A histidine, with a ring that can both pack and hydrogen-bond, sits among small hydrophobic and charged side chains on a helical face of a DNA-binding protein from Sphingomonadaceae. Here that face is the target of a nanobody. All structures and binding effects are predictions rather than measurements, and may be mistaken.

Target sequence: MSMQSYKPTLKMASAARRGLRLREKFDRGGTQVGVDRAHQLVERRDLTAADVKSMHSFFARHDVDKAGKAHKWNSDSDPSAGFIAWLLWGGDAGKQWADRKVRTINDE

Starting nanobody: DVQLVESGGGLVQPGGSLRLSCAASESISKYYIMAWYRQGPGEQRELVAVILSDGRGFYADSVKGRFTISRDNAKNMVYLLMSNLRPEDTAVYYCNRYSGSPWGQGTQVTVSS

Here is the predicted structure of the unmutated complex.
């Protein structure tokens, strides 16, 4: 029997790589949990249902909290810490993916 | 589909308080995130607060320290306690299961002297 798993998309992996690169360059954004998540996404390792729920919660928390931050959203030259964290978790692709996958878990 | 009914809005003076309620037609325990949005005159609907299934609430900067979101899964209720209200908080307030339909009619909050 197949085990339930959730494989990140290539777009999510690309966002996570961008986030790691920007984090290294600017020394801001995300925690060790975010860095670990980014490596899972870059390597496209299978995630668990718990990981999907954690991502869904991460994006909801940061969605409500986006505005008024120092530096810029969606900028490689002056990225905000919030934007870098967002990328570590897969960026907009990760949010869309996690929102979709959570509904699949709930509909089982 | 769940039906969501918001209530508790009204006219208050600046500095006043209101508690908004959201009644759901089915159990909300399966929704990992519940949220409050608001829409001011001529504006887009904006997210103001989310609450996770574990009870932790998160807030837009514009309402931090003044608003408290809570949920009572046993009663299928979500609440928004609003204090120290300002004229810019004037809006129709909606609860929602975050990122999805359906939407209720909302409840009008008007903050005016």
């Amino acid at each position: 029997m197949s085990m339930q798993s959730y494989k990140p998309t290539l777009k999510m992996a690309s966002a996570a790589r961008r986030g790691l690169r920007l984090r290294e360059k600017f020394d801001r954004g995300g925690t060790q949990v975010g860095v670990d998540r980014a490596h899972q996404l870059v390597e496209r390792r299978d995630l668990t249902a718990a990981d999907v729920k954690s991502m869904h919660s991460f994006f909801a928390r940061h969605d409500v909290d986006k505005a008024g931050k120092a530096h810029k959203w969606n900028s490689d030259s002056d990225p905000s810490a919030g934007f870098i964290a967002w990328l570590l978790w897969g960026g907009d692709a990760g949010k869309q993916w996690a929102d979709r996958k959570v509904r699949t878990i709930n509909d089982e | 589909d769940v039906q969501l009914v918001e209530s508790g809005g009204g006219l208050v003076q600046p500095g006043g308080s209101l508690r908004l309620s959201c009644a759901a037609s089915e159990s909300i325990s399966k929704y990992y995130i519940m949220a409050w949005y608001r829409q001011g005159p001529g504006e887009q609907r904006e997210l103001v607060a989310v609450i996770l299934s574990d009870g932790r609430g998160f807030y837009a900067d514009s309402v931090k320290g003044r608003f408290t979101i809570s949920r009572d899964n046993a009663k299928n209720m979500v609440y928004l306690l609003m204090s120290n209200l300002r004229p810019e908080d004037t809006a129709v307030y909606y609860c929602n299961r975050y990122s999805g339909s359906p939407w209720g009619q909302g409840t009008q909050v008007t903050v005016s002297s």

Numbering runs sequentially along each chain, not by an antibody convention. Each candidate carries mutations in the binder and is compared with the parent sequence, the best design so far.

I33F, compared with the parent sequence, produces much looser predicted binding. I33, in CDR1, rests against the target's H56 and A60, whereas with phenylalanine no reliable binding mode emerges. The ring is probably too large for so close an approach to the helix.

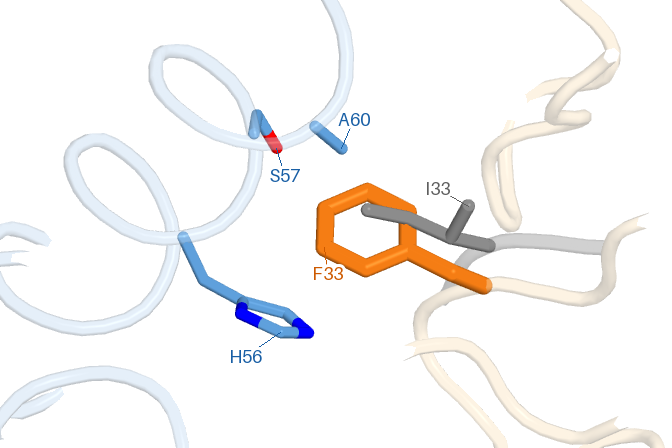
I33F beside target H56, S57 and A60, with the old side chain gray, the new one orange and target residues blue. Each close-up shows one of several predicted models, with close polar atoms joined by dashes; the description keeps to bonds found in a majority of the models.

The expected effect of V50K on affinity is strongly detrimental. V50, in CDR2, makes a hydrophobic contact with target V64. Lysine leaves the complex ill defined, plausibly because it brings length and charge to a compact, nonpolar contact.

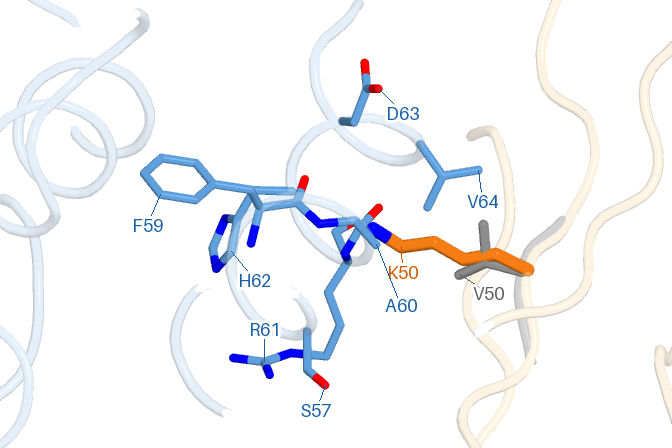
V50K laid onto the parent's pose, near target A60, R61, D63 and V64.

The binding prediction for Y32F/Y98H is a loss. Y32, in CDR1, hydrogen-bonds to target K53 and N106 and touches V102, while phenylalanine holds no lasting contact. Y98, in CDR3, lies against target H56 and A60 and hydrogen-bonds to D63. Histidine keeps A60 and the hydrogen bond but gives up H56. Either mutation could be responsible, and a new contact between binder S99 and target D99 does not compensate.

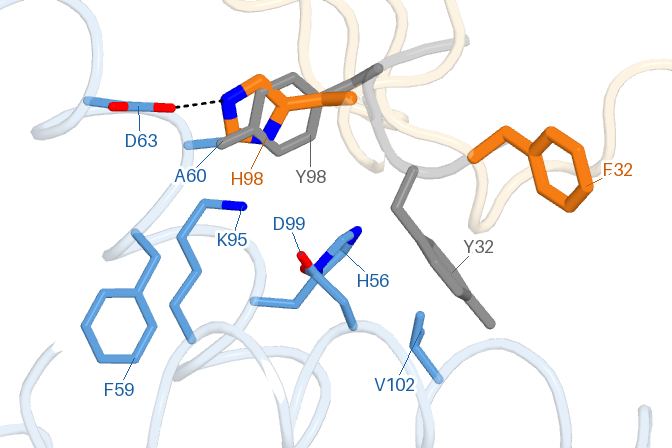
Y32F/Y98H with target H56, A60, D63 and V102.

V50F produces looser modelled binding than the parent sequence. The nanobody adopts a different pose, with residue 50 meeting target H56 instead of V64. This suggests that the original arrangement has no room for the ring.

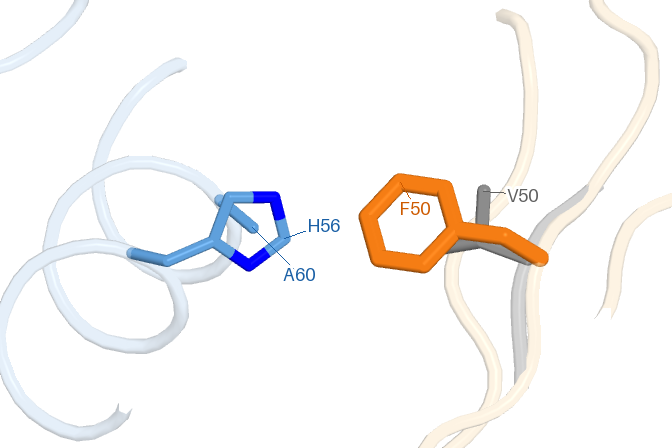
V50F near target H56 and A60, with the old binder laid onto the new pose.

The computed effect of I33G/F58W on affinity is severely detrimental, and no dependable pose is found. Glycine removes the side chain that meets target H56 and A60, while tryptophan enlarges the CDR2 ring lying against target R61. A cavity, crowding or both may be to blame.

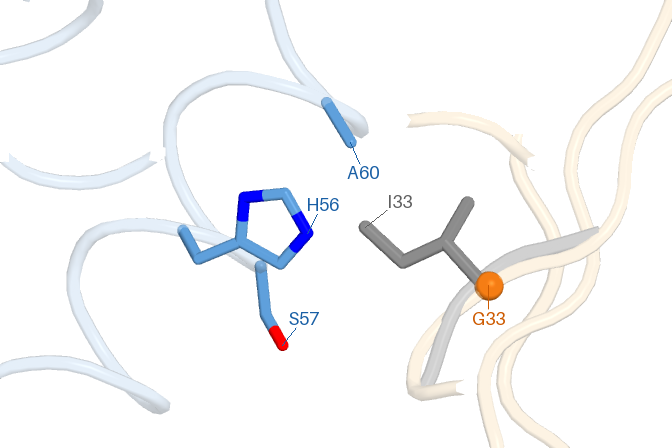
I33G laid onto the parent's pose, beside target H56, S57 and A60.

For V50G/Y98R, the prediction is a large loss of binding, with no convincing complex. Glycine has no side chain to offer target V64. Arginine could in principle pair with target D63, but it may be a poor substitute for an aromatic ring over H56 and A60.

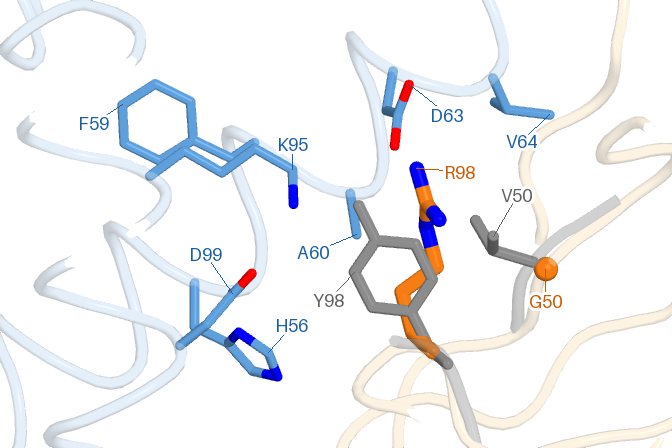
V50G/Y98R laid onto the parent's pose, with target H56, A60, D63 and V64.

Y98F/S99R produces far looser predicted binding than the parent sequence. Phenylalanine lacks the hydroxyl that bonds to target D63, and arginine replaces a CDR3 serine that only grazes target K95 and D99. The nanobody's placement becomes uncertain, and the cost of the missing hydroxyl cannot be separated from that of the added bulk and charge.

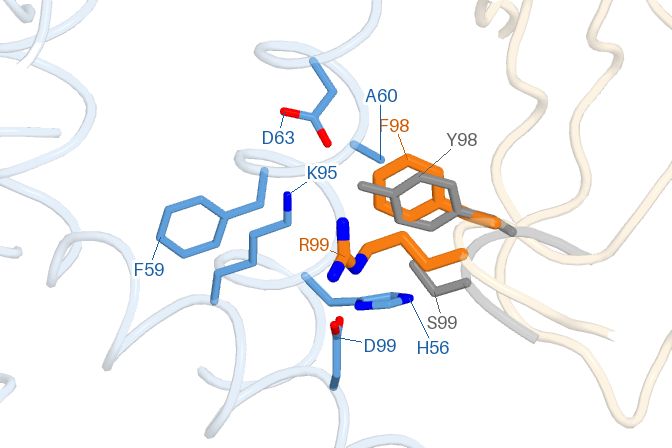
Y98F/S99R with target H56, A60, D63, K95 and D99.

The expected effect of V50P/Y98D on affinity is strongly detrimental, and no clear docking remains. Proline may distort the strand that faces target V64. Aspartate removes the ring at position 98 and would bring a negative charge toward target D63, itself an acid.

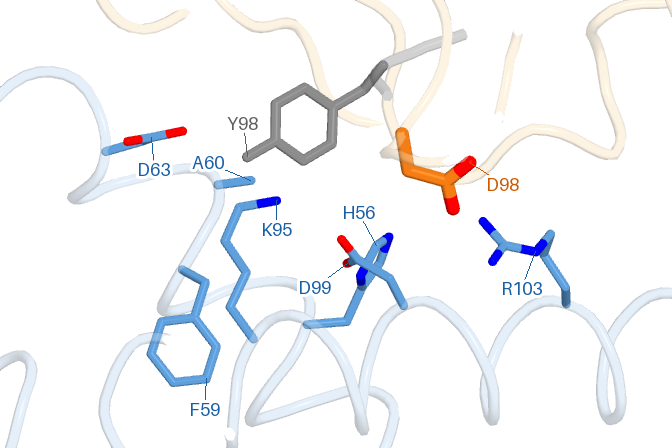
Y98D among target H56, A60, D63 and K95.

The binding prediction for I33L/F58Q is a large loss, without a trustworthy pose. Leucine keeps isoleucine's volume but moves its branch point, which may spoil the fit at target H56 and A60. Glutamine takes away the aromatic face next to target R61. Neither mutation is tested alone.

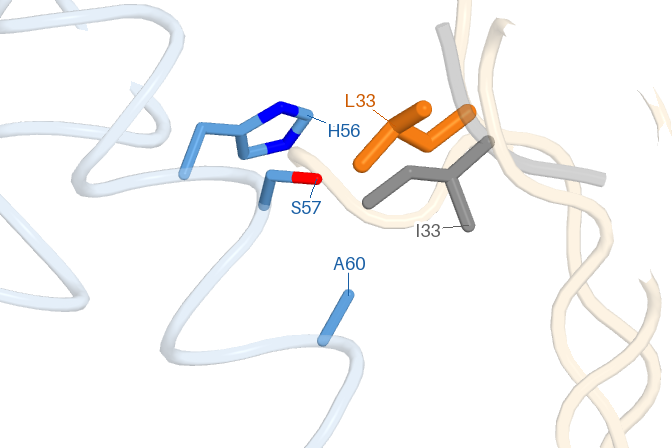
I33L beside target H56, S57 and A60.

L52S produces roughly equivalent predicted binding, and the parent sequence is retained. L52, in CDR2, leans on target R61, whereas serine finds no consistent partner. Elsewhere, binder S99 gains target D99 and binder Y32 loses target V102. The leucine contact appears to be worth little, or else these shifts offset its removal.

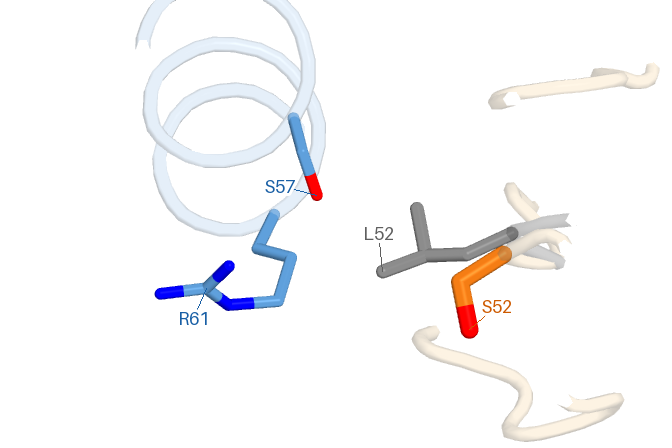
L52S near target S57 and R61.

The computed effect of Y98Q on affinity is severely detrimental. Glutamine can form hydrogen bonds, yet the tyrosine's contacts with target H56, A60 and D63 give way to an unresolved complex. This single mutation suggests that a polar tip is insufficient without the ring's reach and packing surface.

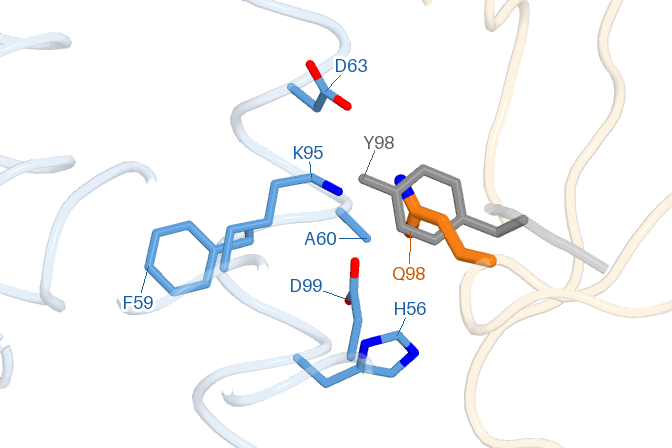
Y98Q with target H56, F59, A60 and D63.

For I33Y/V50T, the prediction is a large loss of binding, with no settled orientation. Tyrosine may crowd target H56 and A60, as phenylalanine seems to do. Threonine preserves valine's shape but offers a hydroxyl to the nonpolar target V64, which could add to the cost.

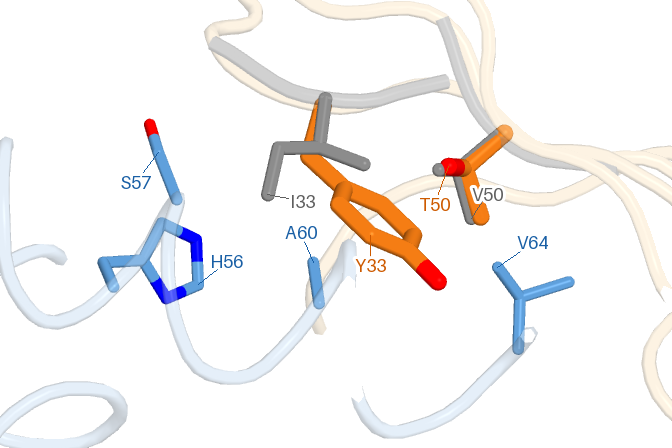
I33Y/V50T laid onto the parent's pose, with target H56, S57, A60 and V64.

L52F, compared with the parent sequence, produces tighter predicted binding. Where leucine reaches only target R61, phenylalanine spans S57, A60 and R61, and this broader coverage of the helix probably explains the gain. Binder Y31 also picks up target N106, and binder S99 meets target D99 and R103, although binder Y32 leaves target V102. This candidate becomes the parent sequence.

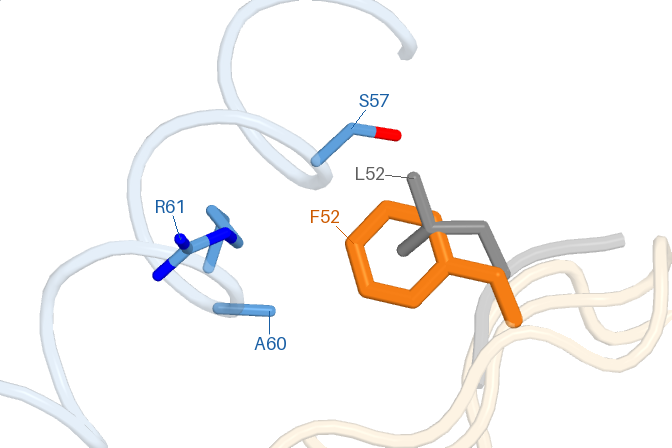
L52F with target S57, A60 and R61.

The expected effect of Y32L/S53L on affinity is beneficial. In the current parent, Y32 only brushes target K53, and leucine is similarly tentative at K53 and S57. Binder position 53, in CDR2, has no persistent target contact before or after, and a salt bridge from framework K64 to target D65 disappears. The contacts do not explain the gain. Both mutations join L52F in the parent sequence.

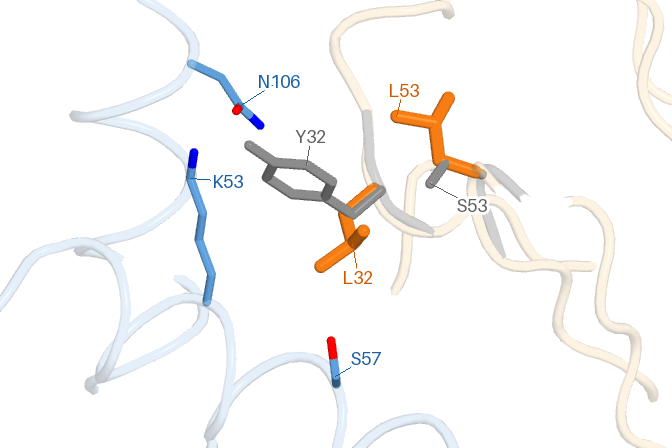
Y32L/S53L with target K53, S57 and N106.

The binding prediction for G100K is a large loss. G100, in CDR3, lies just within reach of target R103, while lysine makes no stable contact. Repulsion from that arginine or the loss of glycine's backbone freedom could be the cause, though the contacts establish neither.

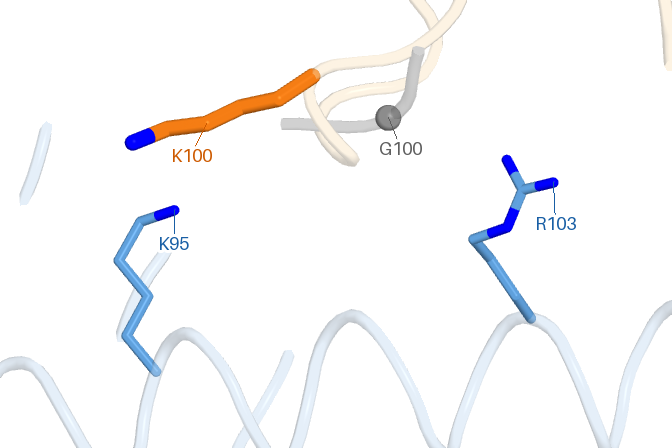
G100K near target K95 and R103.

I33V/Y98L produces far looser modelled binding than the parent sequence. The shorter valine keeps target A60 but loses H56. In this parent, Y98 nestles among target H56, F59, A60, D63 and K95, hydrogen-bonding to D63 and to the backbone of F59 and A60. Leucine retains only the packing with H56 and A60. Binder F52 gains contact with target A60, which apparently cannot make up for these losses.

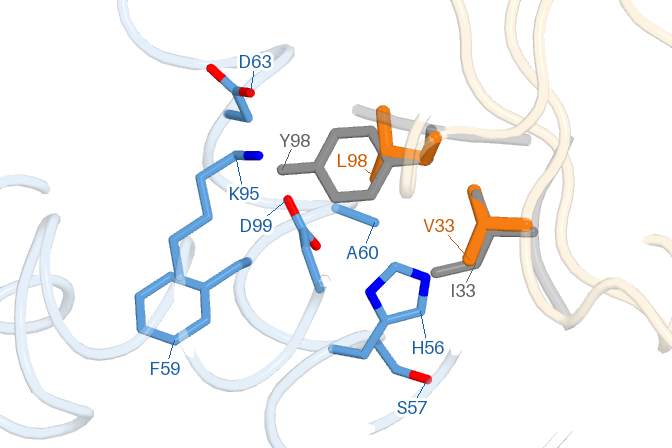
I33V/Y98L with target H56, F59, A60, D63 and K95.

The best design overall carries Y32L/L52F/S53L. It is predicted to bind far better than the starting nanobody, with moderate confidence in the modelled interface.

Final sequence: DVQLVESGGGLVQPGGSLRLSCAASESISKYLIMAWYRQGPGEQRELVAVIFLDGRGFYADSVKGRFTISRDNAKNMVYLLMSNLRPEDTAVYYCNRYSGSPWGQGTQVTVSS

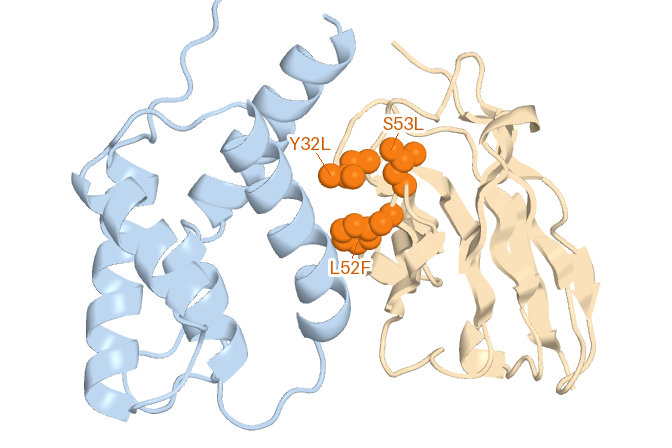
The whole final complex, with the target pale blue, the binder pale orange and side chains that differ from the start as orange spheres.

The predictions favor a binder that covers the target helix from H56 to V64 with closely fitted hydrophobic and aromatic side chains. At the center, binder position 98 calls for tyrosine, whose ring packs by target H56 and A60 while its hydroxyl bonds to D63. Isoleucine at 33 and valine at 50 supply compact, branched surfaces, and framework L47 adjoins target D63 and V64. Phenylalanine is favored at 52, where it joins binder F58 against target R61. Leucines at 32 and 53 are favored as a pair, for reasons that remain unclear.

The changes to avoid are aromatic bulk at binder positions 33 or 50, lysine at 50 or 100, and replacement of Y98. Every candidate that alters position 33, 50 or 98, alone or alongside another mutation, is predicted to bind more weakly.